# Tuning a nanobody against a phosphopantetheine-binding protein

The target was a phosphopantetheine-binding protein from the Rhizobium/Agrobacterium group, possibly just one domain of it.

Target sequence: GYVAPEGAVEETLAAIWADLLRVERVGRHDNFFELGGHSLLAVRAVNRLASVFTIDVTLRSLFERPIMTDQAAYIEARLAISVAPSQGHREIEI

Starting nanobody (VHH): QVQLQESGGGLVQAGGSLRLSCAASGRVSGIAVIGWFRQAPGKEREFVATVLWATGRAVYADFVKGRFTLSRDNAKNMVYLQMNSLKPEDTAVYYCGARAIDIIGGEPRLVDYWGQGTQVTVSS

The site was a largely helical patch around target V9, T12, V52, F53, L79 and A80, bordered by R48, E76 and the loop from S82 to A84. Numbering runs sequentially along each chain, not by an antibody scheme.

All structures and binding outcomes here were computed, with no affinity measurements behind them. Each design added mutations to the parent, meaning the best nanobody so far, and was compared with it.

## Design 1: A54D and R109N

A54 in CDR2 grazed target E6, G7 and E76, while R109 in CDR3 grazed target S51 and V52. In this variant, the predicted interaction was greatly weakened, and the parent stayed. No reliable pose emerged. An aspartate beside two glutamates may have been repelled, though R109N could also have contributed.

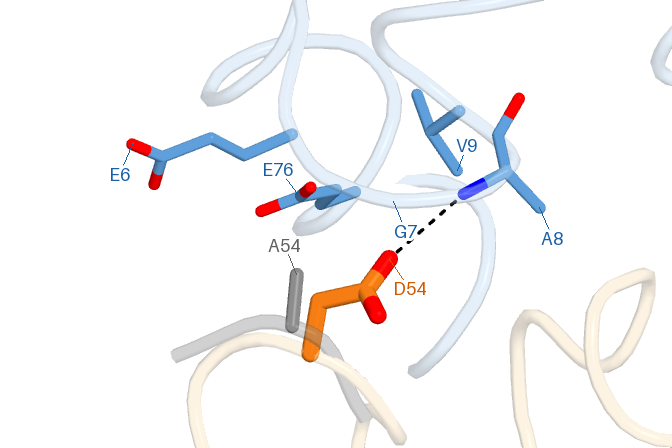
A54D near target E6 and E76, with the old side chain gray, the new one orange and target residues blue. These views use one predicted model apiece and draw its polar contacts as dashes; the discussion ignores those that don't recur across predictions.

## Design 2: S29P and I101V

S29 in CDR1 brushed target A8, and I101 in CDR3 packed against target F53. After these mutations, predicted affinity was about the same, so neither was kept. P29 still brushed A8, while V101 lay against target T12 in a shifted pose, perhaps trading one small contact for another.

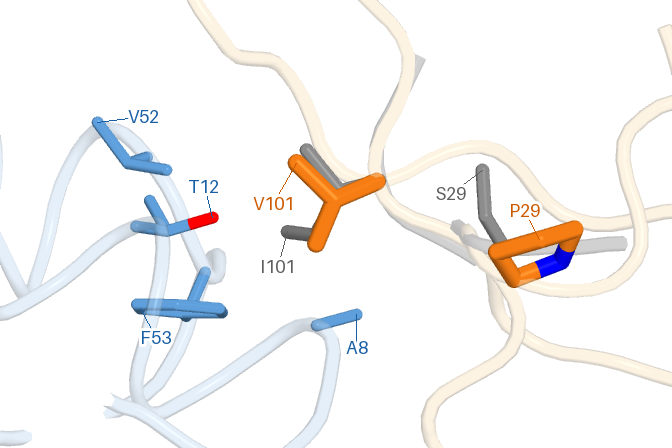
I101V and S29P with target A8, T12 and F53.

## Design 3: L52K and R99M

L52 in CDR2 rested on target E76, and R99 in CDR3 hydrogen-bonded to target S82 and packed against V83. This variant had far lower predicted affinity than the parent and was dropped. There was no dependable pose to inspect, but methionine cannot reproduce arginine's hydrogen bonding, which may have mattered.

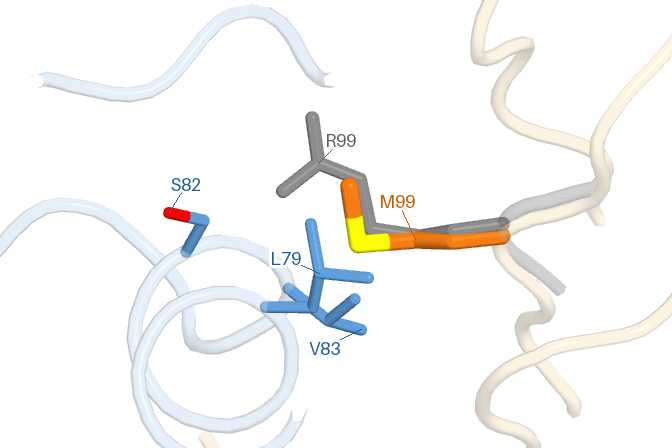
R99M beside target L79, S82 and V83.

## Design 4: I31L, L52I and A58P

I31 in CDR1 skimmed target A8, L52 rested on target E76, and A58 in CDR2 had no lasting contact. The trio improved predicted binding and became the parent. These residues kept their roles, but the pose shifted and binder V59 reached target A80. Branched isoleucine and rigid proline may have reshaped CDR2, though no mutation was tested alone.

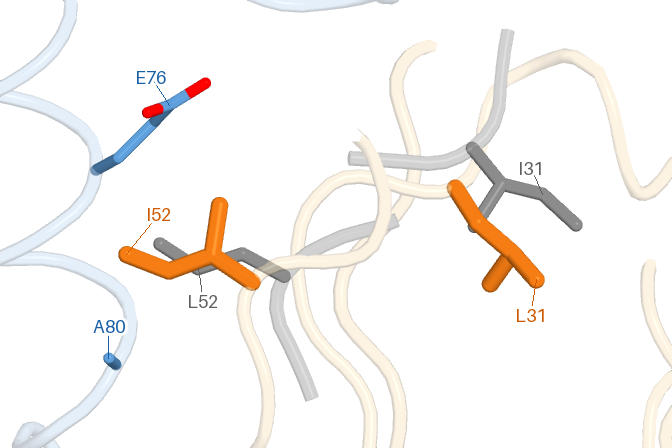
L52I and I31L, shown with target E76 and A80.

## Design 5: V33L and A54Y

V33 in CDR1 sat against target L79 and A80, and A54 grazed target E6, G7 and E76. In this variant, the modelled interaction was much weaker, and it was discarded.

Y54 packed against E6 and G7 and hydrogen-bonded to E6. However, the pose shifted, L33 traded L79 for target V83, and binder L110 also lost L79. The extra bulk probably bought an edge contact at the expense of central packing.

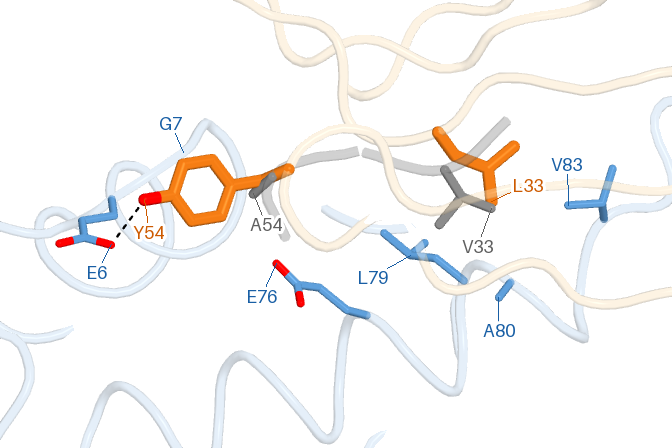
V33L and A54Y with target E6, G7, L79 and A80.

## Design 6: G30V and D112F

G30 in CDR1 hardly touched target A8, and D112 in CDR3 hardly touched target A84. After the swaps, computed affinity was essentially unchanged, as was the choice of parent. F112 covered target V83 and A84, binder W114 reached A84, and binder I101 reached target T12. The contacts don't explain why this brought no gain.

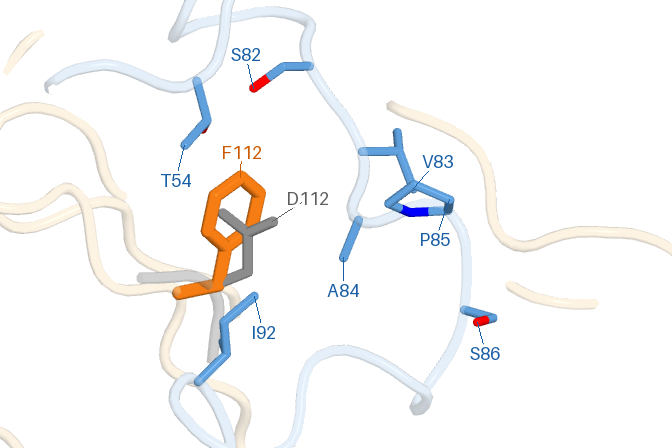
D112F beside target V83 and A84.

## Design 7: G30F and L110V

G30 lay at the rim by target A8. L110 in CDR3 made a backbone-to-backbone hydrogen bond with target V52 and packed against F53 and L79. Predicted affinity was similar to that of the parent, which stayed. V110 preserved those contacts and F30 only brushed A8, suggesting that a smaller aliphatic residue sufficed at 110.

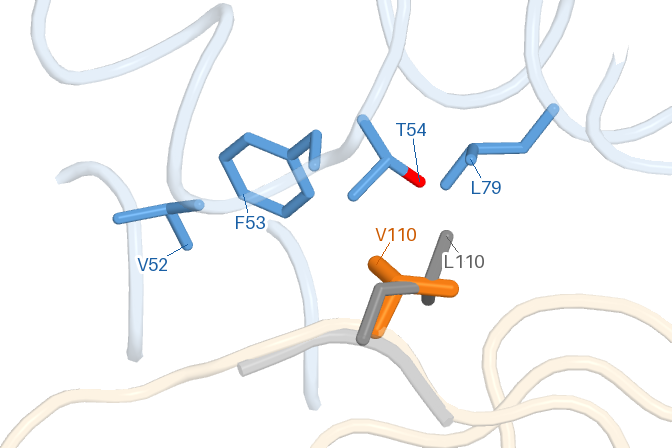
L110V with target V52, F53 and L79.

## Design 8: R99K and D112Q

R99 hydrogen-bonded to target S82, and D112 skimmed target A84. The pair strengthened predicted binding and was carried forward.

K99 kept a bond to S82, added bonds to the target's L79 and S82 backbone, and packed against L79, while Q112 settled onto A84. Lysine's ammonium group plausibly suited the free carbonyls where the helix ends, although the credit can't be divided between the mutations.

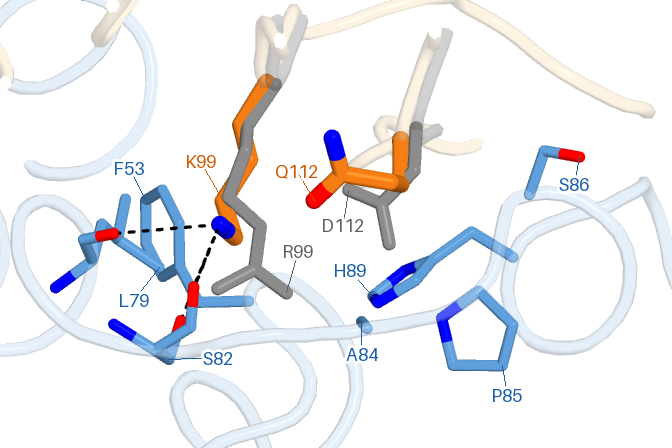
R99K and D112Q with target L79, S82 and A84.

## Design 9: K99Y and Q112E

K99 bonded to target L79 and S82, and Q112 rested on target A84. In this variant, the predicted interaction was sharply weakened, so the parent remained. Y99 held on to S82 but lost L79, while E112 formed a salt bridge with target R90. That outlying ion pair apparently could not replace lysine's hold on the helix end.

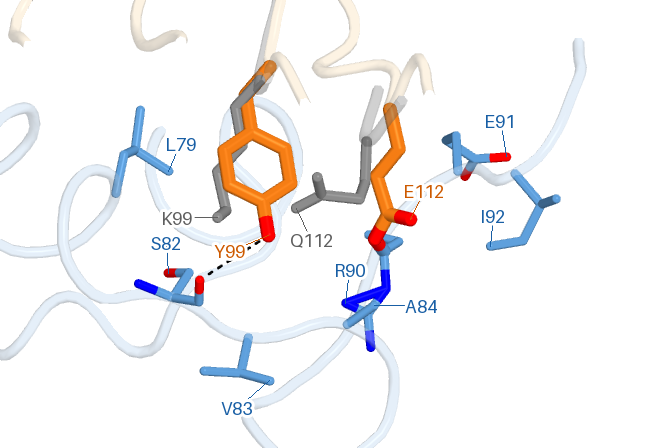
K99Y and Q112E with target L79, S82 and R90.

## Design 10: T50I and L110T

T50 in CDR2 packed against target A80 and hydrogen-bonded to its backbone, while L110 engaged target V52, F53 and L79. After these changes, predicted affinity was lower, and both were rejected.

I50, lacking a hydroxyl, kept only the packing. T110 added a bond to the V52 backbone but lost L79. Either loss could have outweighed that bond and binder I101's new contacts with target V9 and T12.

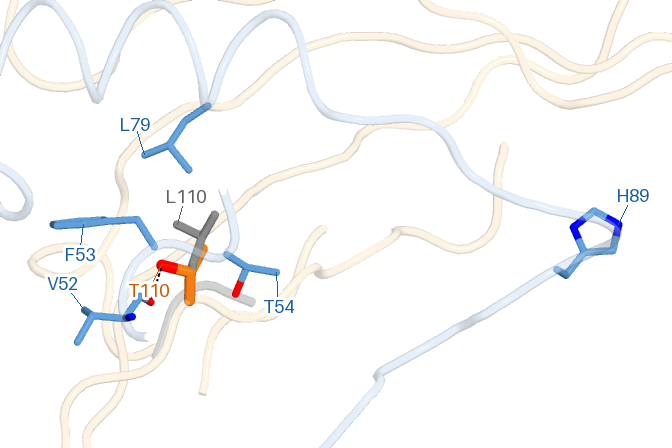
L110T with target V52, F53 and L79.

## Design 11: I34M and A100V

Neither I34 in CDR1 nor A100 in CDR3 contacted the target consistently. This variant had higher predicted affinity than the parent and replaced it.

The new side chains also stayed off the target, but binder I101 gained packing against target V9 and T12. Binder K99 gave up one bond to target S82 while keeping its backbone bonds. The effect was probably indirect, through internal packing that repositioned CDR3.

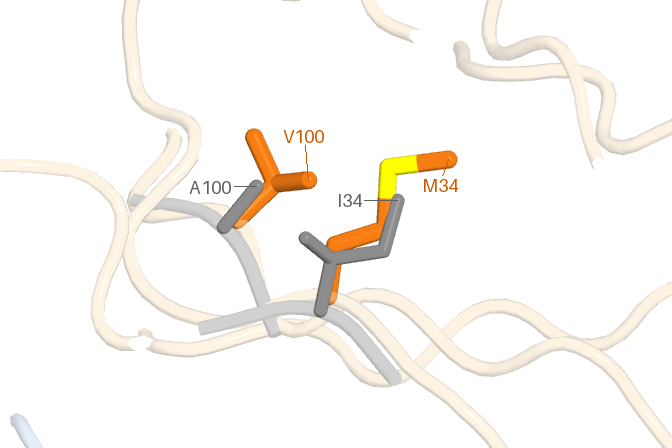
I34M and A100V, with no target residue close enough to draw.

## Design 12: I52V, V59A and E107S

I52 rested on target E76, V59 in CDR2 on target A80, and E107 in CDR3 formed a salt bridge with target R48. The mutations had no clear effect on predicted binding and were not retained. Binder V52 still met E76, A59 only grazed target A80 and I81, and S107 lost contact. The salt bridge therefore seemed dispensable, perhaps because water competes for such peripheral charges.

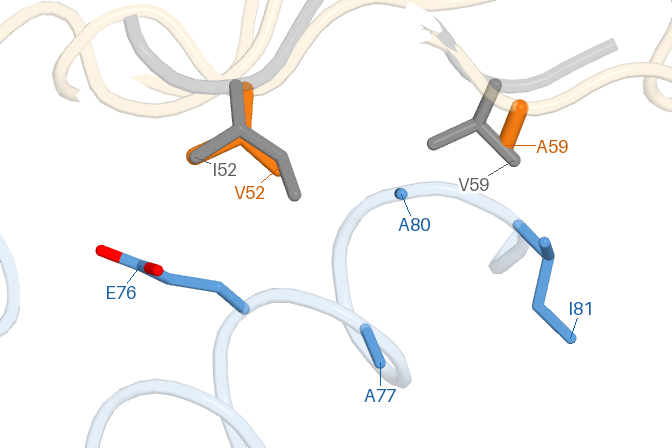
I52V and V59A with target E76, A80 and I81.

## Design 13: G30A and L110I

G30 skimmed target A8, and L110 held target V52, F53 and L79. In this variant, the modelled interaction was preserved, and the parent stayed. Both new residues kept those contacts. Small changes elsewhere may have cancelled out: binder R109 gained a hydrogen bond to target S51, for example, while binder I101 left F53.

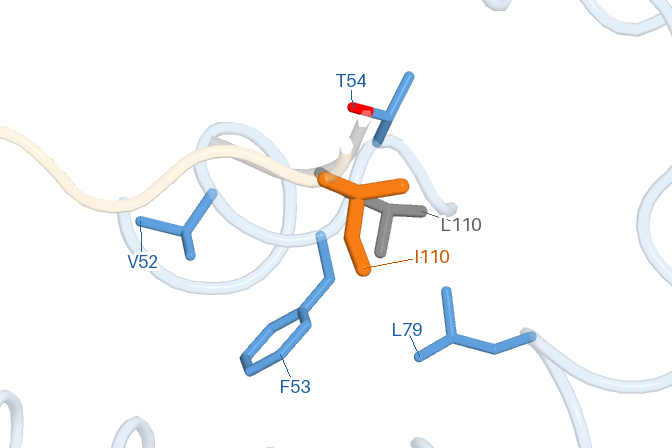
L110I with target V52, F53 and L79.

## Design 14: A32W, L110V and Q112F

A32 in CDR1 grazed target V9, L110 held target V52, F53 and L79, and Q112 rested on target A84. After these mutations, predicted affinity was far lower, and the design was set aside.

W32 spread over target A8, V9, F53 and L79, and F112 covered V83 and A84. The pose shifted, V110 lost L79, and binder I101 lost V9 and F53. Since V110 and F112 had each been tolerated earlier, tryptophan crowding out CDR3 was the likeliest cause.

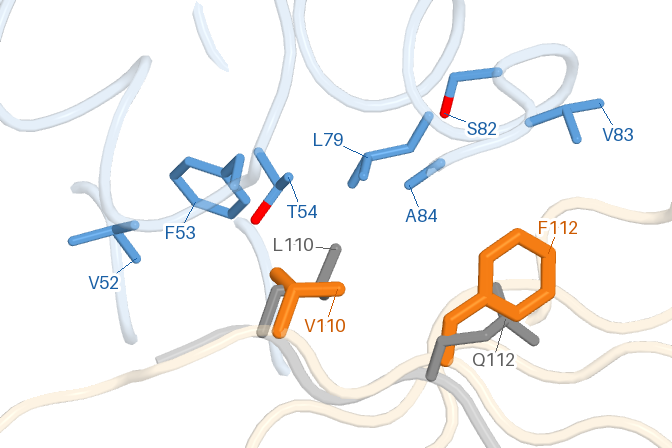
L110V and Q112F with target F53, L79, V83 and A84.

## Design 15: V33P, I101F and R109K

V33 sat on target L79 and A80, I101 nestled among target A8, V9, T12 and F53, and R109 brushed target S51 and V52. Predicted affinity fell far below the parent's, and nothing was kept. Without a trustworthy pose, the cause was uncertain. Proline may have distorted the backbone, or phenylalanine may have overfilled its space.

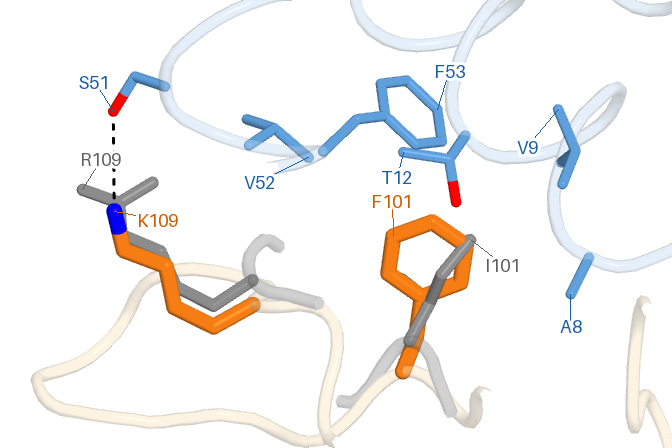
I101F and R109K with target V9, T12, S51 and F53.

## Design 16: G30I, V59L and K99Y

G30 skimmed target A8, V59 met target A80, and K99 bonded to the backbone of target L79 and S82. The combination greatly weakened predicted binding and was dropped. I30 and L59 kept their contacts, but Y99 lost the L79 bond, and binder I101 left target V9. Both designs containing K99Y lost that bond, pointing to the tyrosine without isolating it.

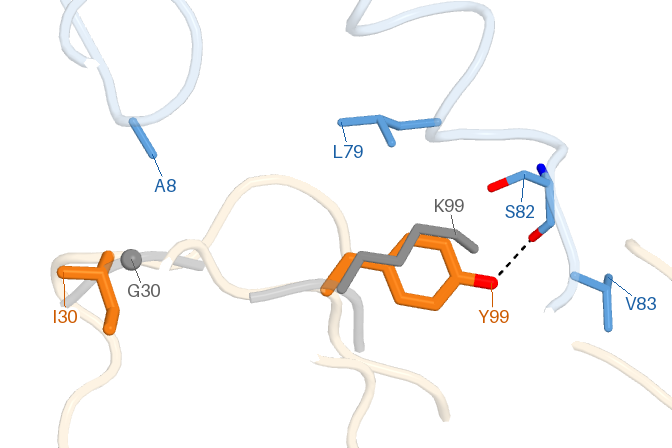
K99Y and G30I with target A8, L79 and S82.

## Design 17: T50K, K99R and I101V

T50 bonded to the backbone of target A80, K99 to that of L79 and S82, and I101 packed against target A8, V9, T12 and F53. In this variant, the predicted interaction was much weaker, so the parent stood.

The nanobody docked differently, with K50 pairing with target E11, R99 with target E93, and V101 keeping only F53. R99 and V101 had appeared in earlier poses at the original site, so the long, charged K50 was the main suspect.

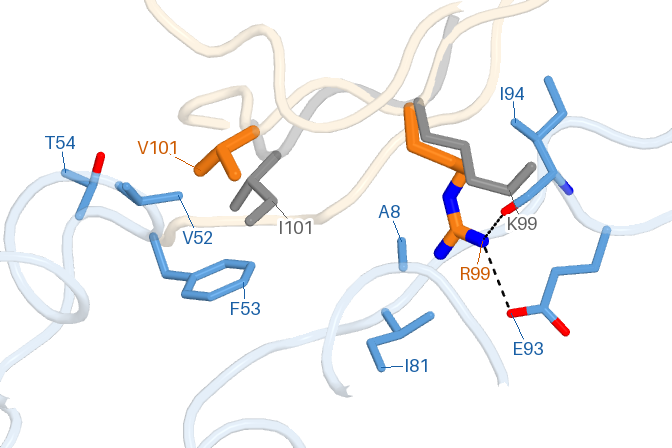
K99R and I101V with target A8, F53 and E93, the old binder overlaid on the new pose.

## Design 18: I101P and P108K

I101 occupied the patch around target V9 and F53, and P108 in CDR3 lay against target T12 and V52. After the swaps, computed affinity was far lower, and both were discarded. The pose changed, and neither new residue held a contact. Removing one proline and adding another probably altered the loop's shape as well as its nonpolar face.

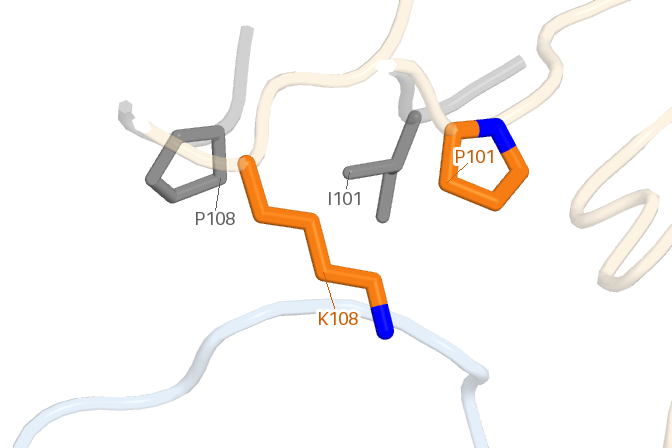
I101P and P108K, the old binder overlaid on the new pose, with no target residue close enough to draw.

## Design 19: L31R and R109L

L31 brushed target A8, and R109 brushed target S51 and V52. This variant had much lower predicted affinity than the parent and was not kept. In a different pose, the backbone of R31 bonded to target T54 and L109 had no stable contact. The faint original contacts don't explain so large a drop.

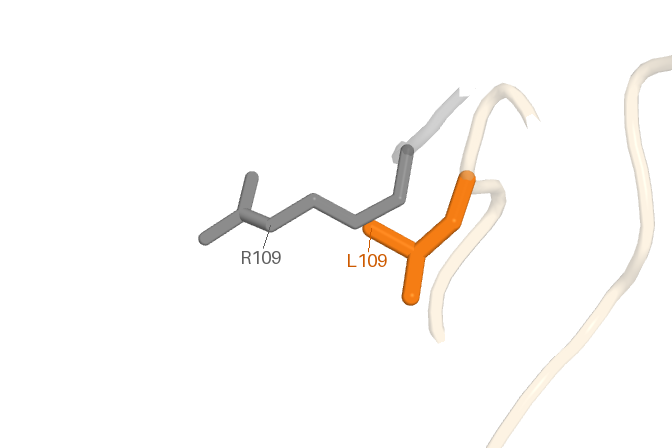
R109L, the old binder overlaid on the new pose, with no target residue close enough to draw.

## The final design and what the predictions favor

Design 11 was the best overall, carrying I31L, I34M, L52I, A58P, R99K, A100V and D112Q. Its predicted binding was far better than the starting nanobody's, and its interface was modelled with confidence.

Final sequence: QVQLQESGGGLVQAGGSLRLSCAASGRVSGLAVMGWFRQAPGKEREFVATVIWATGRPVYADFVKGRFTLSRDNAKNMVYLQMNSLKPEDTAVYYCGAKVIDIIGGEPRLVQYWGQGTQVTVSS

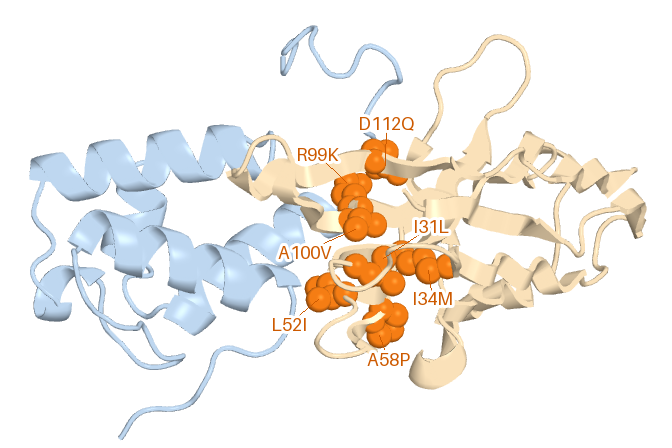
The final complex, with the target pale blue, the binder pale orange and side chains changed from the start as orange spheres.

The predictions favored compact nonpolar side chains at the center of the binder's interface: V33 on target L79 and A80, I101 on target A8, V9, T12 and F53, and P108 on target T12 and V52. Position 110 accepted leucine, isoleucine or valine, packing against target F53 and L79 while its backbone bonded to V52. Around these, binder I52 met target E76, V59 met A80, and Q112 met A84, while framework F37, R45 and F47 supported target V83 and I81.

The favored polar contacts were to the target's backbone, with lysine at binder 99 reaching L79 and S82 and threonine at 50 reaching A80. Binder position 30 was permissive, and the E107 salt bridge looked optional.

The predictions argued against bulk at binder 32 and 33, tyrosine at 99, and phenylalanine or proline at 101. Replacing A54, T50, P108 or R109 also accompanied weaker predicted binding, always alongside other mutations. Above all, they disfavored new edge contacts that came at the cost of the nanobody's hold on target F53 and L79.